Engineer: The target is an addiction module antidote protein from Pseudomonadota, possibly a single domain of it: MAKVELIPFDPAEELDTPEGIAEFLAAAFETGDSAYIVHAIGVAAKAKGMTDIAEKTGLNRQSLYRAFSEKGNPQLDTVIKVLSAFGVDLSAKLHQPENHHDSHPA

The starting binder is a nanobody: QVQLVESGGGLVQAGDSLRLSCAASGLTNRFWFLGWFRQAPGREREFVASINWHTGRTYGTDSVKGRFAISRDNAKNTMYLQMNSLKPEDTAVYYCAARDLIGSPDSYDYWGQGTQVTVSS

Co-folded model of the target and the binder:
Amino acid sequence: MAKVELIPFDPAEELDTPEGIAEFLAAAFETGDSAYIVHAIGVAAKAKGMTDIAEKTGLNRQSLYRAFSEKGNPQLDTVIKVLSAFGVDLSAKLHQPENHHDSHPA
Amino acid sequence: QVQLVESGGGLVQAGDSLRLSCAASGLTNRFWFLGWFRQAPGREREFVASINWHTGRTYGTDSVKGRFAISRDNAKNTMYLQMNSLKPEDTAVYYCAARDLIGSPDSYDYWGQGTQVTVSS
Repeated sequence: MAKVELIPFDPAEELDTPEGIAEFLAAAFETGDSAYIVHAIGVAAKAKGMTDIAEKTGLNRQSLYRAFSEKGNPQLDTVIKVLSAFGVDLSAKLHQPENHHDSHPA
Repeated sequence: QVQLVESGGGLVQAGDSLRLSCAASGLTNRFWFLGWFRQAPGREREFVASINWHTGRTYGTDSVKGRFAISRDNAKNTMYLQMNSLKPEDTAVYYCAARDLIGSPDSYDYWGQGTQVTVSS
């Protein structure tokens, strides 16, 4: 019997576009949870291809995996370089609830 | 603590419509996907549709494409599944589920109890 997956779509499909990556990371940034944010950047980097990110940033691929792992604590300079490789800028947002009134048929 | 409660299931005839609701509570400001799954007797649970809770972007399986629509009401923290042109093969227990895509990229960790949908021919 073949094992049937409970999650039929690939989460990396949210990360196919620069706009999708920016929305994904912005939501993570709003948590204010540094470990969660670091992990989110790692997820995005993996979706883009860790080799490509390493080339664009000038960082060793193993160092990227370690920096953005569950227990990683990358320096801000490393974070900014990786964000730039995504085409994403570091930005500040006023701390308040953000509402998107939105309804999308499947 | 995340809690999900489905409602709106019932017995209907083929060709009828139903709207399911999933009331979600305890969602934090993390990156959430909410989804609908269904399980017919003797079959494995299958994905139906989902919505990115932050962007509103929606996804659906091919078998329900054009017949089902997923939506949300952020003010009520409620997700909906509008099911049109129902067929006997849509008969199943429908589950609402939630996933923190960053924290748990491989699985939905939170599930409702399910609501029964029965479509007679």

What is the site like?

Analyst: It combines a target loop, Glu5 to Phe9, with helices bearing Glu14, Glu23, Phe24, Ala27, Tyr36 and His39. Numbering is sequential along each chain, with no antibody scheme. All structures and outcomes here are computed, and none has been checked by experiment.

Engineer: What do binder swaps His54→Phe in CDR2 and Ile102→Val, Asp106→Glu and Asp109→Gln in CDR3 do?

Analyst: The start has no reliable placement, so its contacts are unknown. This mutant ranks higher and becomes the parent sequence. Phe54 meets target Ala27, Glu30, His104 and Pro105; Val102 nestles among target Phe24, Tyr36, His39 and Ala40; Glu106 forms a salt bridge with target Lys46. Burying nonpolar surface may help, but no swap is isolated.

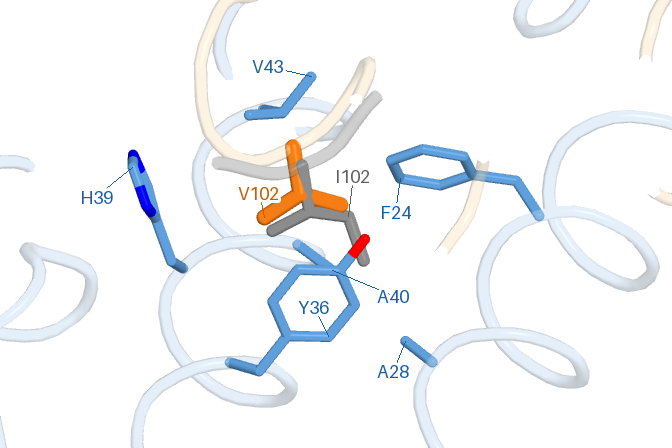
Ile102→Val near target Phe24, Tyr36 and His39, with the old side chain gray, the new orange and target residues blue. In every panel, a dashed line is a polar contact in that particular model; the text follows the consensus of the predictions, so the two can differ.

Engineer: And Leu101→Ile in CDR3, where leucine touches target Pro11 and Phe24?

Analyst: It ranks far lower, with no dependable placement. Isoleucine branches nearer the backbone, which probably fits this spot poorly.

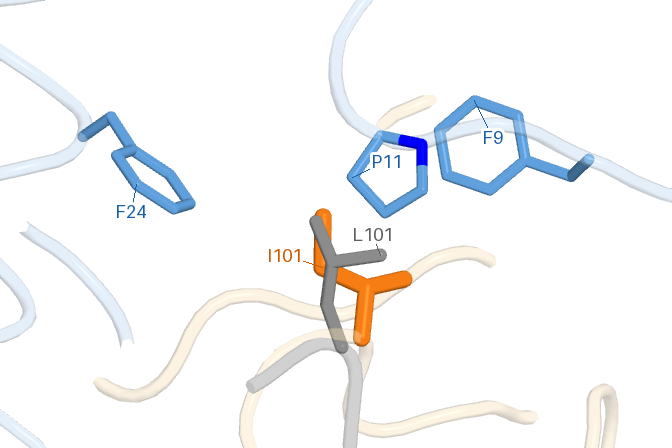
Leu101→Ile near target Phe9, Pro11 and Phe24.

Engineer: What about Arg30→Tyr in CDR1, Phe54→Val and Asp100→Glu in CDR3? Arg30 pairs with target Asp33, Phe54 covers target Ala27, and Asp100 hydrogen-bonds to target Tyr36.

Analyst: The ranking is about level, so the parent sequence stays. The binder moves: Tyr30 grazes target Tyr36 and His39, Val54 finds target Phe24, and Glu100 holds nothing consistently. Binder Phe31 gains target His39, so gains may offset losses.

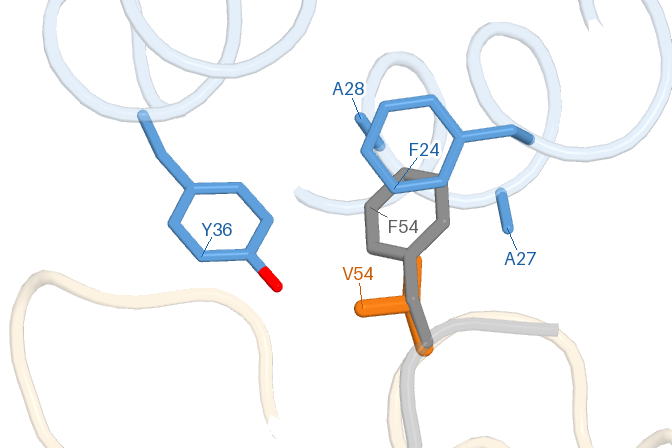
Phe54→Val near target Phe24 and Ala27, with the old binder overlaid on the new pose.

Engineer: How does Phe33→Leu fare in CDR1, where the ring lies against target Glu14?

Analyst: Lower, and the docking becomes uncertain. With these particular neighbours, the ring may help seat the binder.

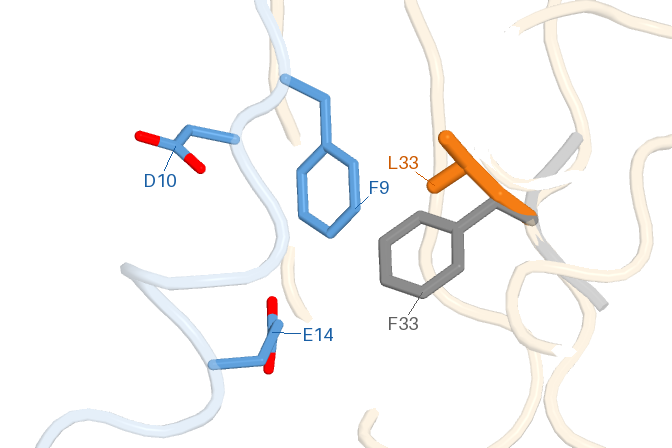
Phe33→Leu near target Phe9, Asp10 and Glu14.

Engineer: Take Phe54→Arg, Val102→Leu, Glu106→Asp and Ser107→Asp. The first three touch target Ala27, Phe24 and Lys46 respectively; Ser107 has no lasting partner.

Analyst: That mutant ranks lower and lacks a trustworthy pose. Charge at 54 or crowding at 102 could be responsible, but the swaps cannot be separated.

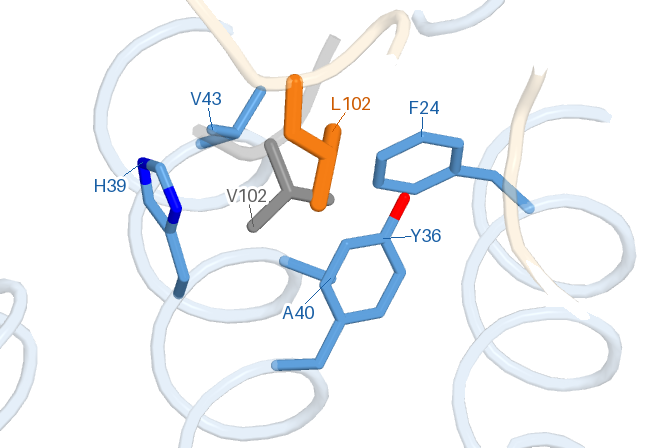
Val102→Leu near target Phe24, Tyr36 and His39.

Engineer: And Arg30→Gly, where arginine pairs with target Asp33 and leans on target Tyr36?

Analyst: It ranks higher and is carried forward. Gly30 only skims the target, but binder Phe31, Phe54 and Leu101 gain target Glu23, Ala26 and Ala12 respectively. A smaller, more flexible residue may let the loops settle, outweighing the salt bridge.

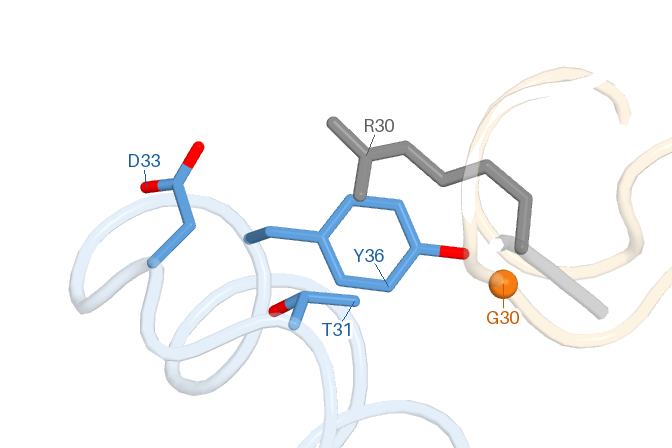
Arg30→Gly near target Thr31, Asp33 and Tyr36.

Engineer: What about Phe31→Val, Phe33→Leu and Asn52→Ser? Phe31 touches target Glu14, Glu23, Phe24 and Ala27, Phe33 touches target Phe9, Pro11 and Glu14, and Asn52 in CDR2 hydrogen-bonds to that glutamate.

Analyst: Together they rank higher, giving a new parent sequence. Val31 fits against target Phe24, Ala27 and Ala28, with a backbone hydrogen bond to Tyr36. Leu33 keeps target Phe9, while Ser52 disengages. Leu33 ranked lower earlier, so its effect apparently depends on its neighbours.

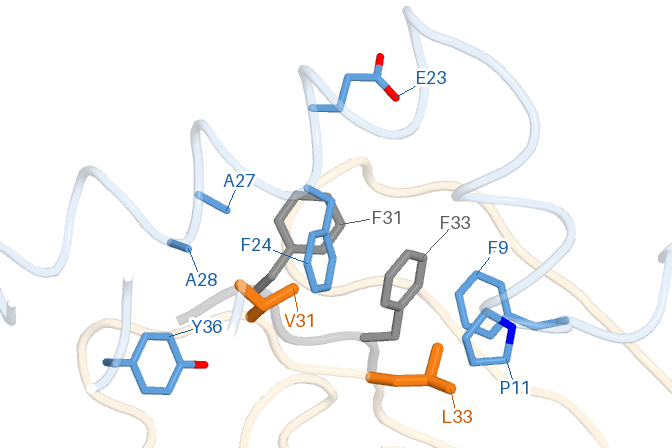
Phe31→Val and Phe33→Leu near target Phe9, Phe24 and Ala27.

Engineer: How does Leu101→Ile do here, with leucine now against target Phe9?

Analyst: It ranks lower. Ile101 touches target Phe24 instead, and binder Phe54 leaves target Ala27. Both backgrounds suggest that leucine's shape matters beyond its hydrophobicity.

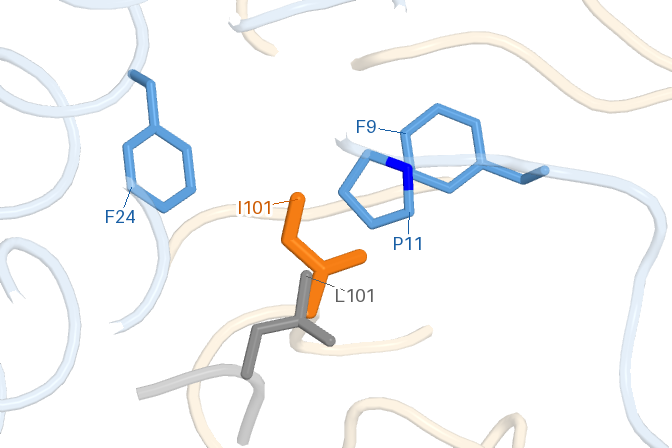
Leu101→Ile near target Phe9, Pro11 and Phe24.

Engineer: Consider Asn29→Phe, Thr58→Ser and Gly103→Ala. Asn29 in CDR1 hydrogen-bonds to the target's Glu30 backbone, Thr58 brushes target Leu6 and Ile7, and Gly103 brushes target His39.

Analyst: The combination ranks lower. Phe29 retains contact with target Thr31 but loses the hydrogen bond, and the other two detach. Binder Leu33 and Leu101 also release target Phe9, a plausible cost.

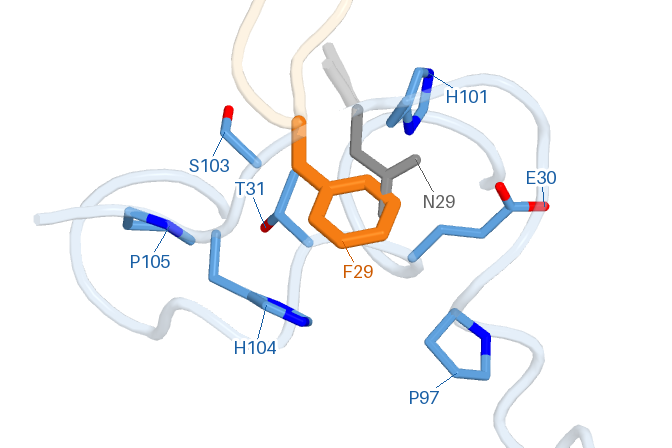
Asn29→Phe near target Glu30 and Thr31.

Engineer: And Gly30→Arg, Ser50→Asn, Phe54→Gln and Tyr59→Trp? Gly30 and Ser50 make glancing contacts, Phe54 covers target Glu23, Phe24 and Ala27, and Tyr59 lines target Ile7 to Phe9 while hydrogen-bonding to Glu14.

Analyst: This ranks far lower, with no credible docking. Arginine already trailed glycine at 30, and crowding at 50 or 59 may add to the cost.

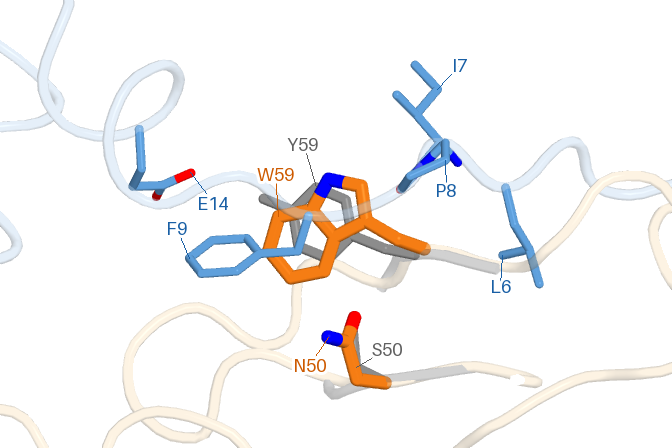
Tyr59→Trp and Ser50→Asn near target Phe9 and Glu14, overlaid on the earlier design's pose.

Engineer: What does Asp100→Tyr do, where aspartate hydrogen-bonds to target Tyr36?

Analyst: The mutant ranks far lower. Tyr100 still touches that ring but lacks the bond, and binder Val31 and Phe54 slip off target Ala27. A short acceptor probably suits this spot better than a bulky aromatic.

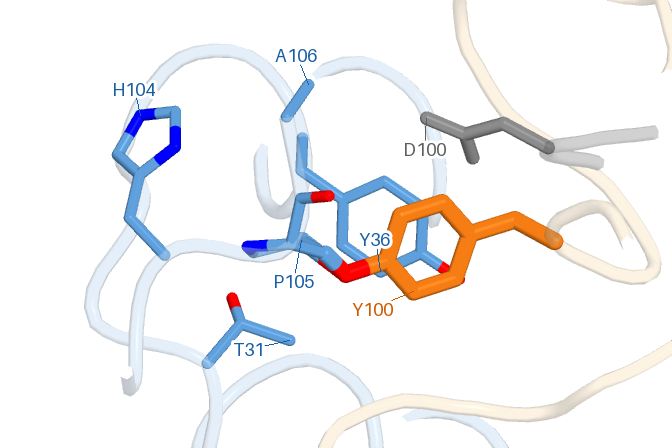
Asp100→Tyr near target Thr31 and Tyr36.

Engineer: And Tyr110→Gly, at a CDR3 position with no regular target partner?

Analyst: It ranks higher and joins the parent sequence. Gly110 has no partner either, but the binder reseats: Leu33 gains target Ile7, and framework Phe37 gains target Glu5 and Ile7, while Arg57 loses its salt bridge to target Glu14. The effect seems indirect, perhaps through loop flexibility.

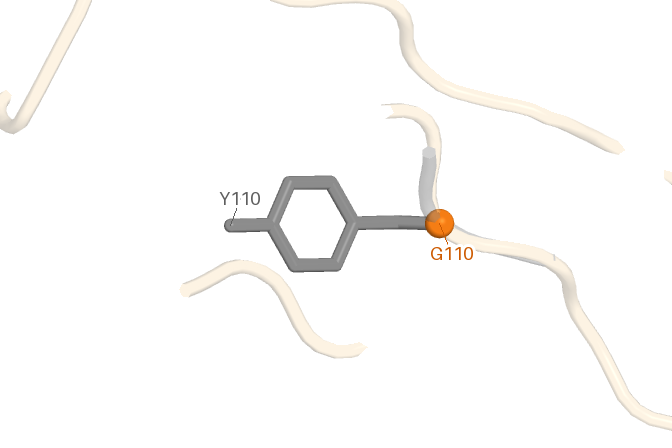
Tyr110→Gly, with the old binder overlaid on the new pose and no target residue close enough to draw.

Engineer: What about Gln109→Asp? Glutamine now hydrogen-bonds to the target backbone at Glu5 and Ile7 and rests against Leu6.

Analyst: That ranks lower. Asp109 loses those contacts, probably because it is shorter and lacks a side-chain hydrogen-bond donor.

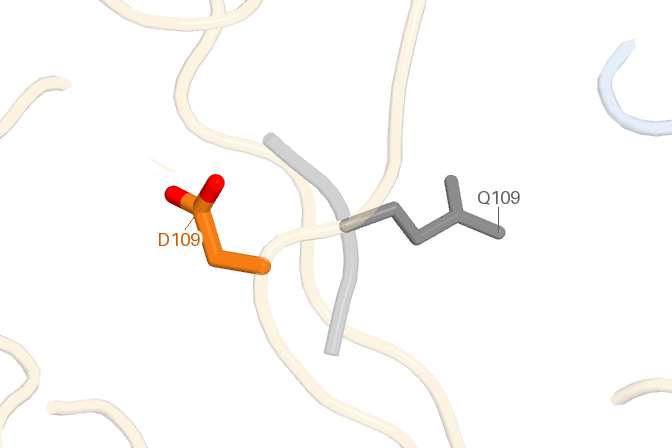
Gln109→Asp, with the old binder overlaid on the new pose and no target residue close enough to draw.

Engineer: Take Gly30→Phe, Ser50→Val, Arg99→Ile and Ser104→Gly. Arg99 in CDR3 lies along target Leu6 and Ile7, hydrogen-bonding to the latter's backbone; the others touch only lightly.

Analyst: The mutant ranks far lower, and its placement is unresolved. Losing arginine's reach or adding bulk at 30 might explain it, though neither is isolated.

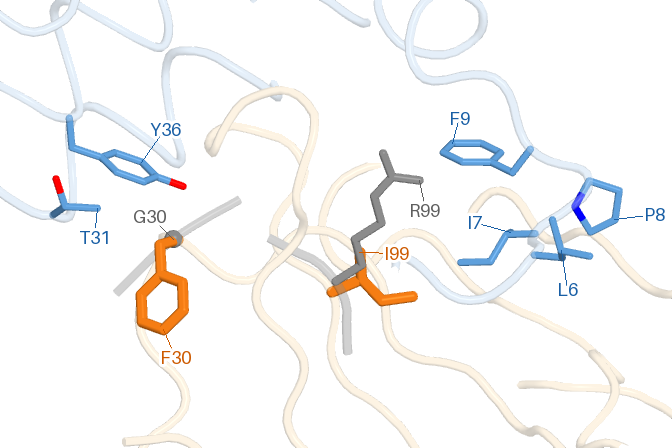
Arg99→Ile and Gly30→Phe near target Leu6, Ile7 and Tyr36.

Engineer: And Gly103→Trp, where glycine skims target Tyr36 and His39?

Analyst: It ranks lower. Trp103 contacts both, plus target Ala35, but binder Leu33 and Ala97 leave target Ile7. Added contact here seems to pull the binder away elsewhere.

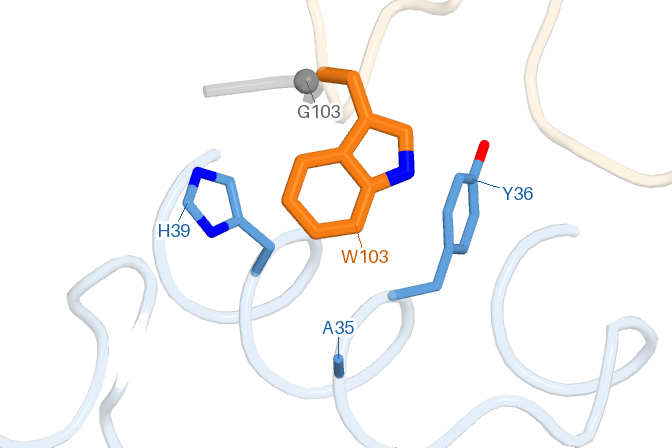
Gly103→Trp near target Ala35, Tyr36 and His39.

Engineer: What of Thr55→Glu in CDR2? Threonine hydrogen-bonds to target Glu14 and touches Glu23.

Analyst: Far lower in the ranking. Glu55 puts negative charge beside target Glu14, and repulsion likely displaces the binder, which loses contacts with target Leu6 and Ile7.

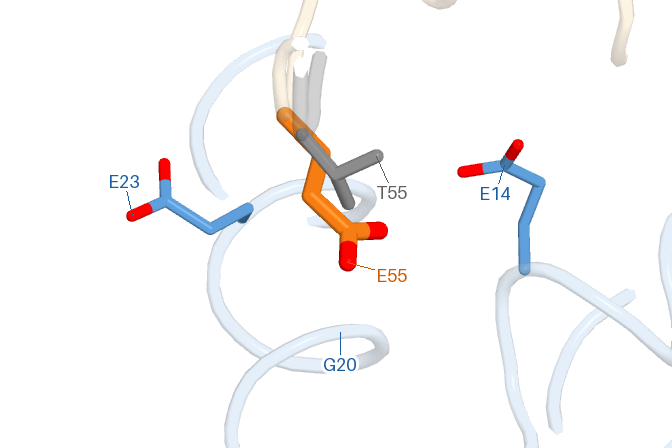
Thr55→Glu near target Glu14, Gly20 and Glu23.

Engineer: And Leu33→Arg, where leucine sits against target Ile7 and Phe9?

Analyst: This ranks far lower. Arg33 forms a salt bridge with target Glu14 but abandons both nonpolar partners, and binder Phe37 and Phe47 lose target Glu5 and Pro8. The charge pair apparently cannot repay that.

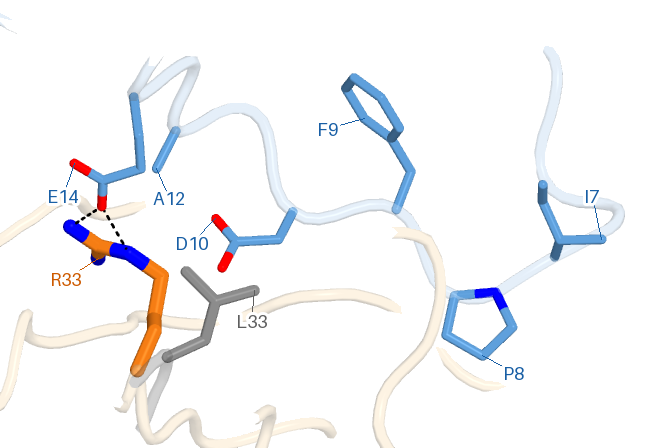
Leu33→Arg near target Ile7, Phe9 and Glu14.

Engineer: How about Leu33→Trp, starting from those same contacts?

Analyst: It also ranks far lower. Trp33 keeps target Phe9 but not Ile7, and binder Phe37, Ala97 and Arg99 lose contacts along that loop. The ring is probably too large.

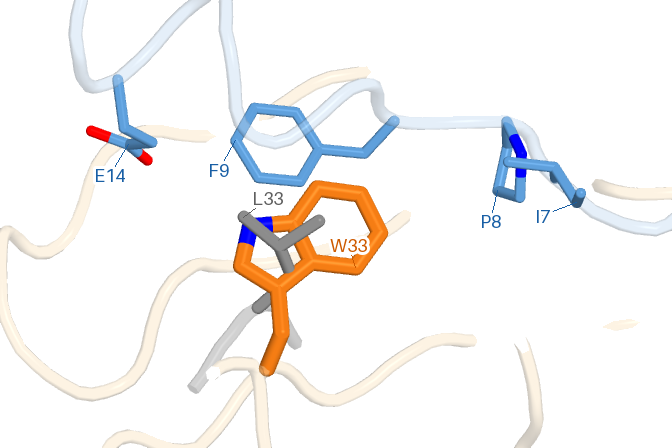
Leu33→Trp near target Ile7, Pro8 and Phe9.

Engineer: And Gln109→Ser, at the residue bonded to the target's Glu5 and Ile7 backbone?

Analyst: It ranks lower. Ser109 loses touch, although binder Trp111 picks up target Glu5. Like aspartate, serine seems too short.

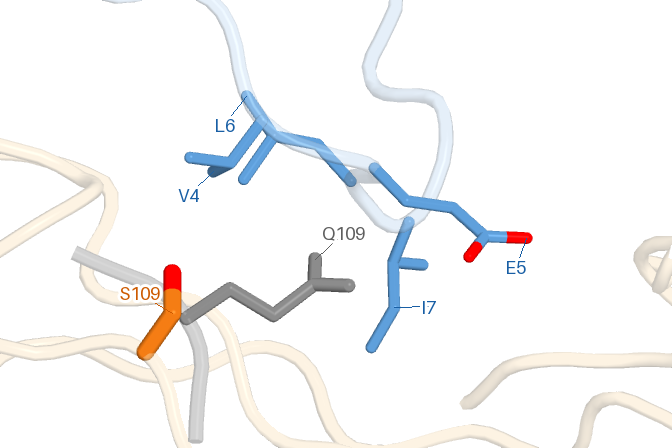
Gln109→Ser near target Glu5, Leu6 and Ile7.

Engineer: Which design comes out best overall?

Analyst: The Tyr110→Gly mutant, which ranks far higher than the start and has a confidently predicted interface: QVQLVESGGGLVQAGDSLRLSCAASGLTNGVWLLGWFRQAPGREREFVASISWFTGRTYGTDSVKGRFAISRDNAKNTMYLQMNSLKPEDTAVYYCAARDLVGSPESYQGWGQGTQVTVSS

It also carries Gly30, Val31, Leu33, Ser52, Phe54, Val102, Glu106 and Gln109.

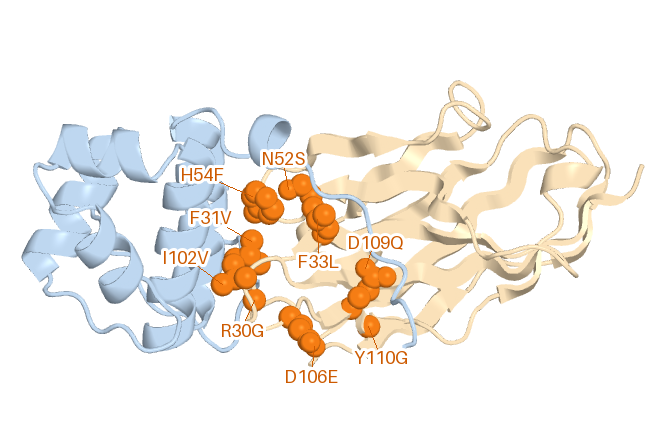
The final complex, with the target pale blue, the binder pale orange and side chains differing from the start as orange spheres.

Engineer: So what does this target want from a binder?

Analyst: The predictions favor well-fitted nonpolar side chains: binder Val31, Phe54, Leu101 and Val102 around target Phe24, and Leu33, Phe37 and Phe47 along the target's Glu5 to Phe9 loop. They favor long donors, Arg99 and Gln109, for that loop's backbone, and a short acceptor, Asp100, for target Tyr36. Target Glu14 takes hydroxyls from binder Ser52, Thr55 and Tyr59, while glycine suits binder positions 30, 103 and 110. On the binder, the predictions argue against acid at 55, arginine or tryptophan at 33, isoleucine at 101, large rings at 100 and 103, and short side chains at 109.